# Swapping side chains on a minibinder for a grass GRF-type protein

The target is a GRF-type domain-containing protein from the grass Brachypodium distachyon. The site runs along a long helix and takes in a short N-terminal helix and nearby strands and loops.

Target sequence: MPVPSYAEIINHSDIPNVPPPDVEDVHGVPVHDEEASFNGVESDSEITCKHGKRPICRVASKGINTGRRFLACPNEKKDACRFVHWIDAEWEGNAERTIRYMWHKRTELSKELKRAEKEWNRVLSDNRVYEIEMNLNDKLRIREHDKLLCLLLCTCTSMAGEIGASNM

The starting design is an 87-residue minibinder: QPIDEEELKEINREALELRALYQAIGFDPNASYKYLIKFLYELESLIRKHAFLKGRIKEEKEEIKRRRERGEDDEDDEDDEDEAEER

A model of the two together, with the target as the first chain:
Amino acid sequence: MPVPSYAEIINHSDIPNVPPPDVEDVHGVPVHDEEASFNGVESDSEITCKHGKRPICRVASKGINTGRRFLACPNEKKDACRFVHWIDAEWEGNAERTIRYMWHKRTELSKELKRAEKEWNRVLSDNRVYEIEMNLNDKLRIREHDKLLCLLLCTCTSMAGEIGASNM
Amino acid sequence: QPIDEEELKEINREALELRALYQAIGFDPNASYKYLIKFLYELESLIRKHAFLKGRIKEEKEEIKRRRERGEDDEDDEDDEDEAEER
Repeated sequence: MPVPSYAEIINHSDIPNVPPPDVEDVHGVPVHDEEASFNGVESDSEITCKHGKRPICRVASKGINTGRRFLACPNEKKDACRFVHWIDAEWEGNAERTIRYMWHKRTELSKELKRAEKEWNRVLSDNRVYEIEMNLNDKLRIREHDKLLCLLLCTCTSMAGEIGASNM
Repeated sequence: QPIDEEELKEINREALELRALYQAIGFDPNASYKYLIKFLYELESLIRKHAFLKGRIKEEKEEIKRRRERGEDDEDDEDDEDEAEER
């Protein structure tokens, strides 16, 4: 059986047609990722913010514009103007469907995790008679949980690092 | 046994599905691409955390079931059944 293509997966998946809601900060500027590696100074010297300064490049981190780059005021927080100049075109076609899928999946996973956490708390409550042993076991389970997550994350990071290195 | 084998298979299947979708969308080798990869890592982290927690829940429920079965083997003591359900 051949592996289905991305287009076949997306066209047959249960992906909502409703885009994720746009999210803007208090100044009407798209919410962006604060990590410095995504920010920078655009080399186009013809564009300036409302303060006349060379704008900084940011990456939108919420809503349908997730992943799109835009130029914004380099001033921080309260001193920033509302200048926004998009560099990347709006997502369309398969890219837009992918952004919608990613947000849908994150929402569903968050719901599933909340349900599991509630059930775990219920199990703990039902096992009150072993409180002392559960405190010891909780410490042991927490250590095992951390070890397992570190191992799994290291495996995923190695695979993603190979993909990223191929693109560089 | 912190994670059930069937739950681990489910995690691996979901991760492979996400990787296939990522590989099919085609890259832009700029900051947009790097951020979308980060987003995929965060999704995989949620998948793994959820599966680990479900495994812990399943282990605790199976332990309770084993205590109840042990109480049924000692049918001369009716109080064991009530204590097993409360403990």

No one has measured binding here; all structures and outcomes are computed predictions. Each step makes two swaps in the parent sequence, meaning the best binder so far.

1. Would F39->N/E86->R help or hurt the interaction? Hurt, the prediction says. The binder's F39 rests against target M102, W103 and R106, which asparagine only grazes, and the binder shifts. Position 86 has no lasting contact either way, so losing the nonpolar ring is the likelier cause. The parent sequence stays.

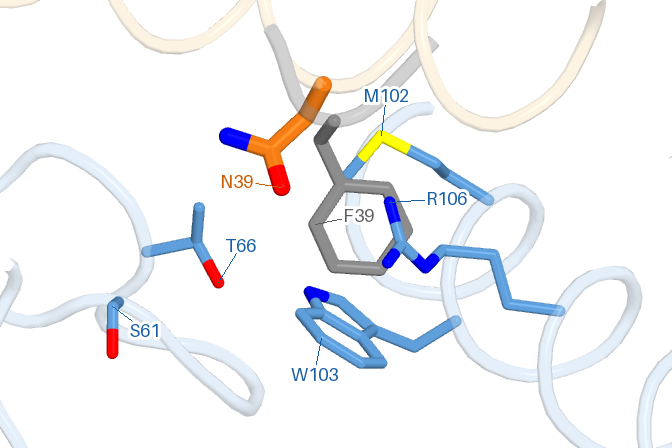
F39->N beside target M102, W103 and R106, with the old side chain gray, the new one orange and target residues blue. These views use one predicted model apiece and draw its polar contacts as dashes; some don't hold up in repeat predictions, and the text doesn't count them.

2. True or false: P29->S/L43->V would favor binding. True, as modelled. In the binder's loop, S29 gains a hydrogen bond to target R69 that proline lacked. On the second helix, the smaller V43 trades target R106 for M102 and K105, and the repositioned binder brings its L36 against target T66 and G67. Either swap could be responsible, and both enter the parent sequence.

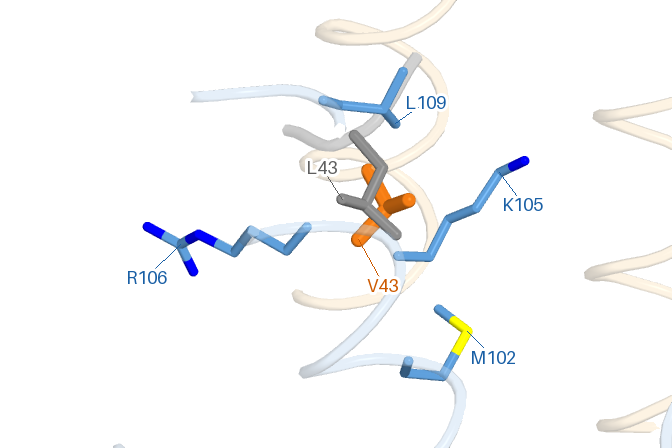
L43->V with target M102, K105, R106 and L109.

3. Could Y35->I/F39->L weaken the interaction? Unlikely; predicted binding stays similar. I35 keeps target D33, V59 and S61 but gives up F38 and T66, while L39 still meets target M102 and W103. Smaller hydrophobic side chains seem to cover enough of this surface once the binder adjusts. Neither swap is kept.

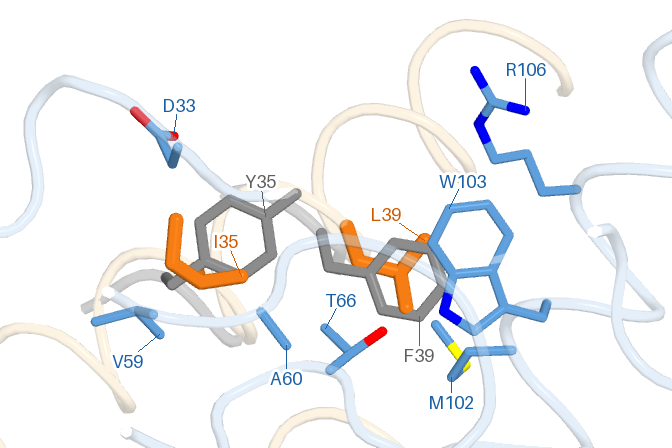
Y35->I/F39->L with target D33, V59, T66, M102 and W103.

4. Is K34->Q/K61->F a gain or a loss for binding? A large predicted loss, so it is dropped. The binder's K61 forms a salt bridge with target E119 and touches V123. Phenylalanine keeps only V123, and removing the like charge near target R122 apparently cannot compensate. Q34 also slips away from target F38, so this step alone cannot assign blame.

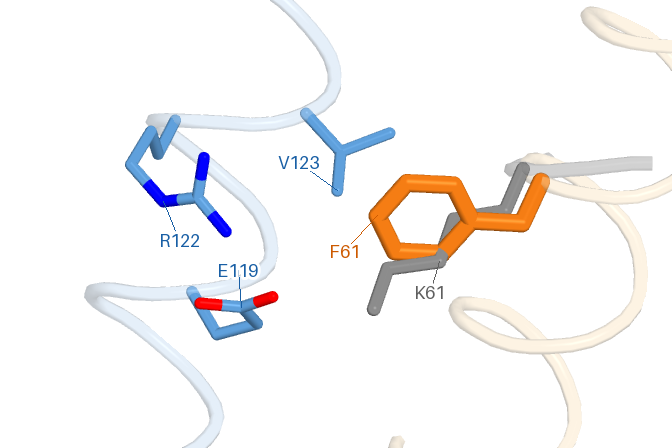
K61->F with target E119, R122 and V123.

5. Is K34->Q/R68->Q likely to reinforce the interaction? No, it is expected to stay about as it is. The glutamines preserve the old contacts, Q34 with target F38 and Q68 with target Y130, so neither contact seems to need a charge. Tolerance of Q34 here points to K61->F as the trouble in step 4. The parent sequence is unchanged.

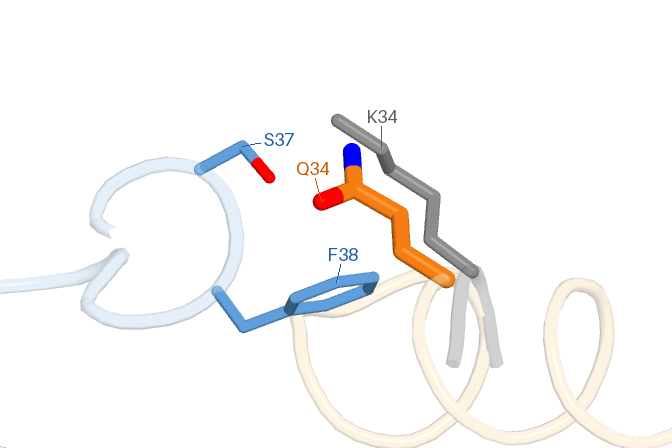
K34->Q with target S37 and F38.

6. Would L21->F/K49->P help or hurt? It is predicted to hurt badly. On the binder's first helix, L21 nestles among target Y6, I9, I10 and Y101, whereas the bulkier phenylalanine reaches only Y6 and I9. P49 nearly loses lysine's contact with target L113, and proline, lacking a backbone NH, probably disturbs the second helix. Both are discarded.

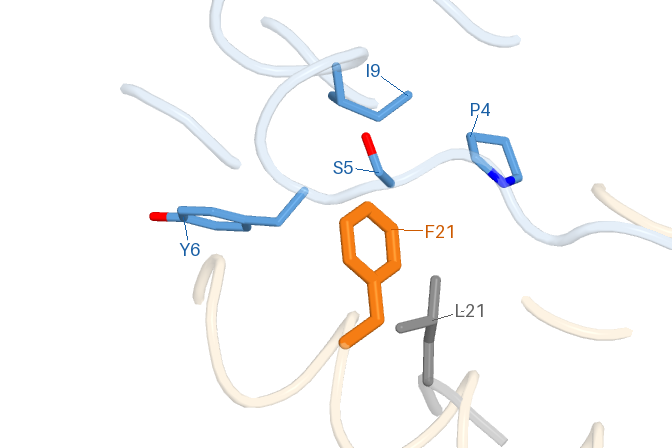
L21->F with target P4, Y6 and I9, the old binder overlaid on the new pose.

7. True or false: E42->Q/I47->L would favor binding. False; computed binding is about the same. The binder's salt bridge from E42 to target R106 becomes a hydrogen bond, and L47 meets target L109 just as isoleucine does. Each replacement plausibly does enough of the old job, but neither is carried forward.

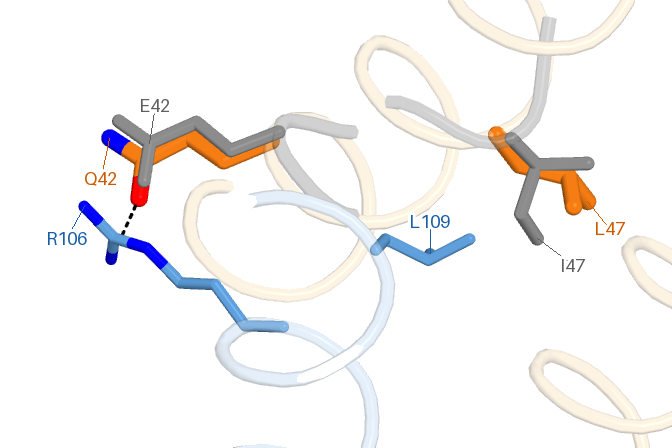
E42->Q/I47->L with target R106 and L109.

8. Could Y35->W/E42->R weaken the interaction? Yes, the model has it weakening sharply. W35 retains tyrosine's neighbors and adds a hydrogen bond to target D33. R42, however, puts a positive charge beside target R106 in place of a salt bridge, and binder L40 and V43 leave target M102. Repulsion is the natural suspect, though tryptophan's bulk may contribute. The parent sequence stands.

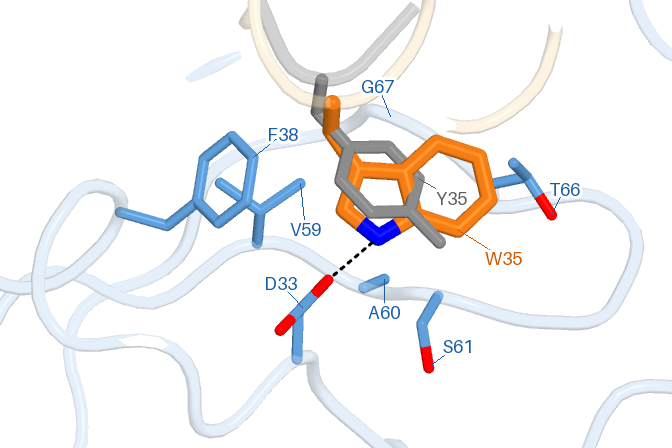
Y35->W with target D33, F38, V59, S61 and T66.

9. Does L36->A/F39->D come out as a gain or a loss? A heavy loss in the prediction, and it is set aside. Alanine gives up binder L36's hold on target T66, G67 and W91. D39 gains a salt bridge to target R106 but abandons T66, M102 and W103. An ion pair seems a poor trade for so much nonpolar contact.

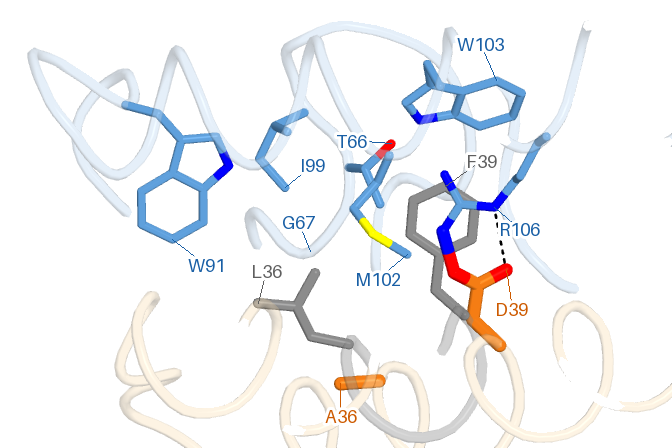
L36->A/F39->D with target T66, G67, W91, M102, W103 and R106.

10. Is L18->I/K49->F likely to reinforce the interaction? No, it is predicted to undermine it. I18 settles against target M102, which leucine only brushes, and F49 keeps target L113. Elsewhere, binder K38 loses target F38 and binder L46 loses target L109, but other contacts form, leaving no clear explanation. The swaps are not kept.

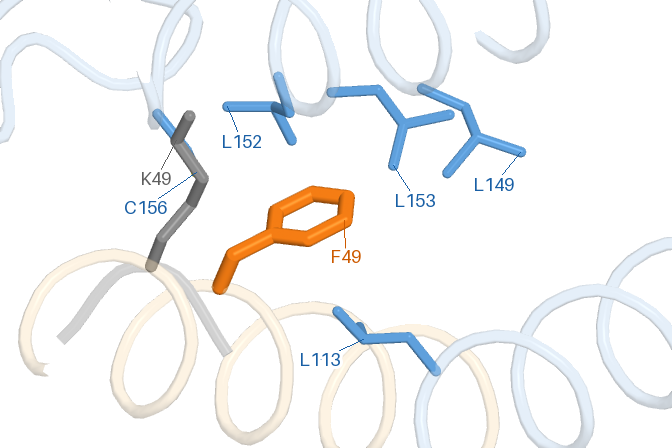
K49->F with target L113, L149, L152 and L153.

11. Would E17->L/K61->P help or hurt? Hurt, by a wide computed margin. Binder position 17 moves from target I9 to I15, while P61 loses both the salt bridge to target E119 and the contact with V123. Binder E60 and R68 also part from target W120 and Y130, as might happen if proline distorts the helix. The parent sequence remains.

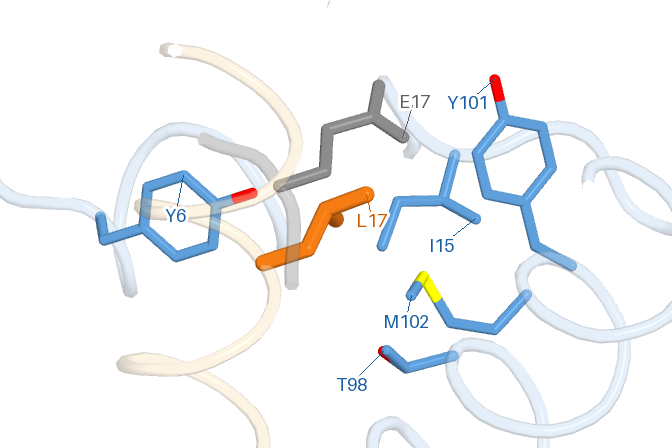
E17->L with target Y6, I15 and Y101, the old binder overlaid on the new pose.

12. True or false: L21->F/A31->Q would favor binding. False; it is modelled to disfavor binding and is dropped. Q31 keeps target R69 and adds F38, but F21 leaves leucine's hydrophobic cluster and merely skims target Y6 and N94. Together with step 6, this suggests the ring fits poorly, although it is never tested alone.

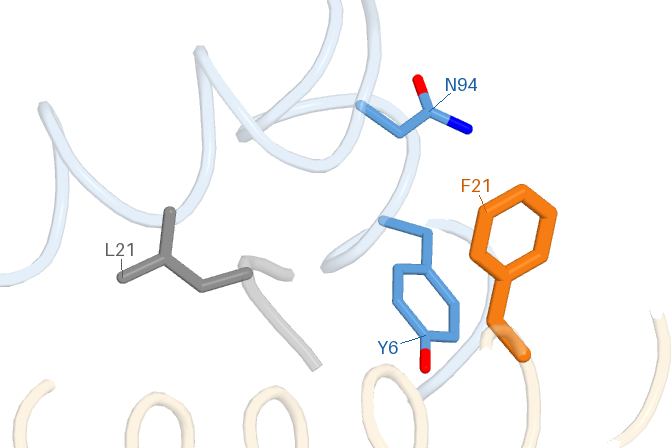
L21->F with target Y6 and N94, the old binder overlaid on the new pose.

13. Could D28->P/I64->M weaken the interaction? Unlikely; it is predicted to strengthen it. Binder D28 has no stable partner, whereas P28 lies against target W91. Proline suits aromatic surfaces and may also stiffen this loop. M64 keeps isoleucine's contact with target N127. The binder shifts, its first helix gaining contacts with target Y6 and I10 while its S32 loses hydrogen bonds to target G67 and D88. The credit cannot be divided, and both swaps join the parent sequence.

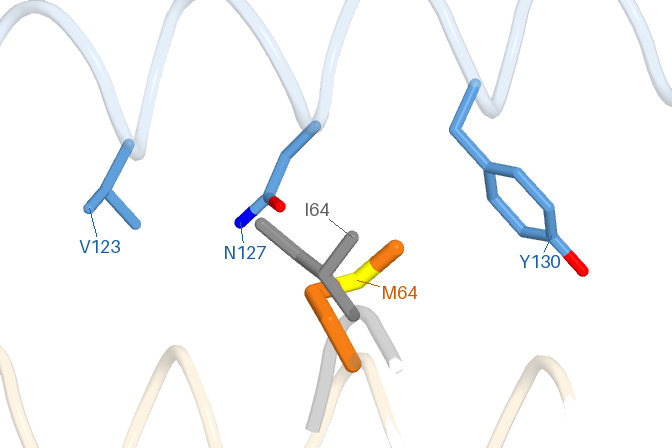
I64->M with target V123, N127 and Y130.

14. Is I25->L/K61->R a gain or a loss? Seemingly neither; the prediction is a wash. L25 keeps target I10 and T98, exchanges N94 for Y6 and I9, and makes a backbone hydrogen bond with A95, though binder E14 loses target Y6. R61 preserves the salt bridge to target E119. Conserved chemistry probably explains the tie, and the parent sequence stays.

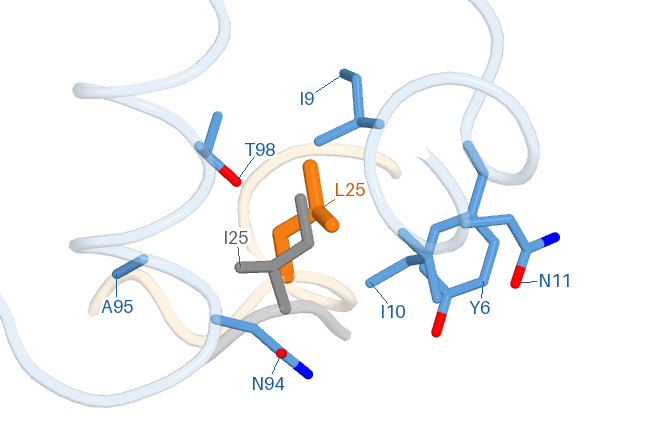
I25->L with target Y6, I9, I10, N94, A95 and T98.

15. Is Y35->E/E75->D likely to reinforce the interaction? No, it is expected to undermine it severely. Binder Y35 sits against target D33, V59, S61 and G67, while glutamate ends up by F38, G40 and R69. A negative charge may be unwelcome beside the target's acidic D33 and nonpolar V59. D75 gains a salt bridge to target R141, but binder E14 and L18 lose target Y6. Neither swap is retained.

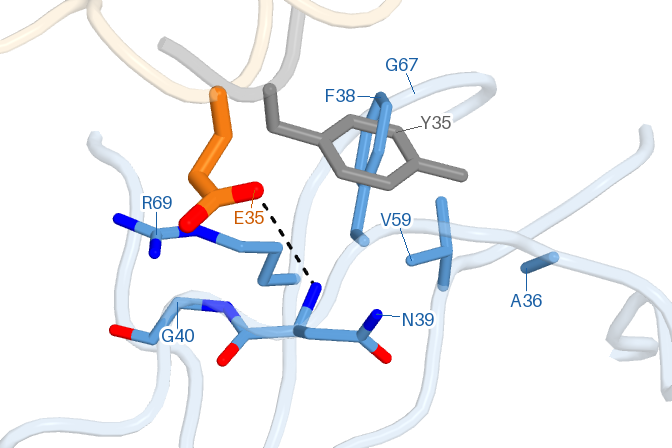
Y35->E with target F38, G40, V59, G67 and R69.

16. Would K34->R/I57->A help or hurt? Neither, really, in the model. Binder position 34 stays at the fringe, near target S37. A57 keeps target W120 but loses A116 and E119, suggesting that isoleucine's bulk is dispensable here. The parent sequence is left alone.

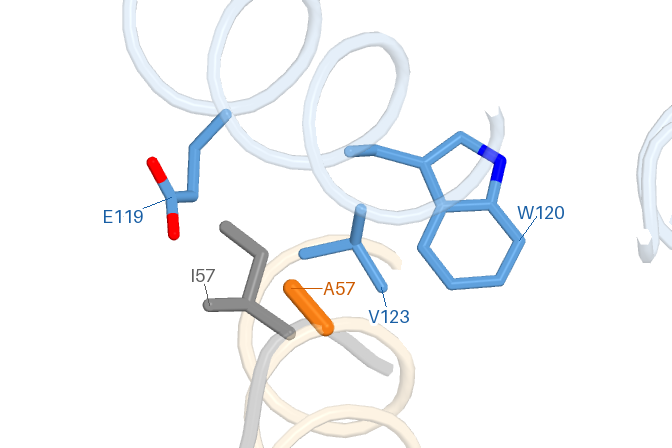
I57->A with target E119, W120 and V123, the old binder overlaid on the new pose.

The best design comes from step 13. It carries D28->P/P29->S/L43->V/I64->M and is predicted to bind far better than the start, with a confidently modelled interface.

Final sequence: QPIDEEELKEINREALELRALYQAIGFPSNASYKYLIKFLYEVESLIRKHAFLKGRIKEEKEEMKRRRERGEDDEDDEDDEDEAEER

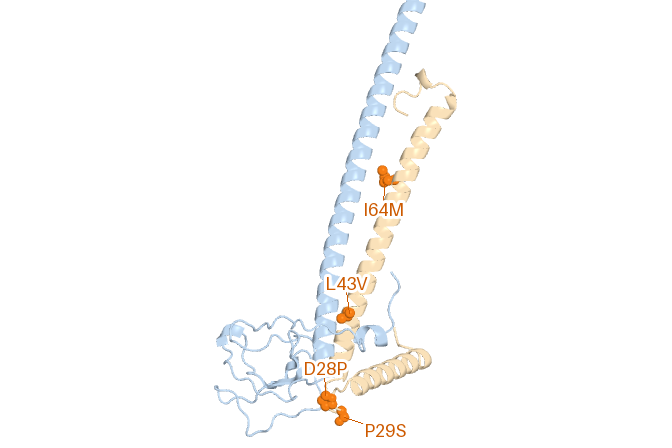
The final complex, with the target pale blue, the binder pale orange and side chains that differ from the start as orange spheres.

So what does this target want? The predictions favor a hydrophobic center: phenylalanine or leucine at binder position 39 against target M102 and W103, tyrosine or isoleucine at 35 by target V59, and probably leucine at 36. Facing the target's N-terminal helix, they favor leucine at 21 and either isoleucine or leucine at 25. The binder's loop does well with P28 against target W91, though the evidence supports only the pairs, P28 with M64 and S29 with V43.

Along the target's long helix, binder L46, I47 and L53 cover target L109 and W120. The predictions favor complementary polar partners alongside them: glutamate or glutamine at binder position 42 for target R106, and lysine or arginine at 61 for target E119. Binder positions 34, 57 and 68 appear more forgiving.

Since every swap comes paired, the warnings are inferences too. The predictions favor avoiding small polar residues at 39, negative charge at 35, positive charge at 42, phenylalanine at 21 or 61, and proline within the binder's second helix.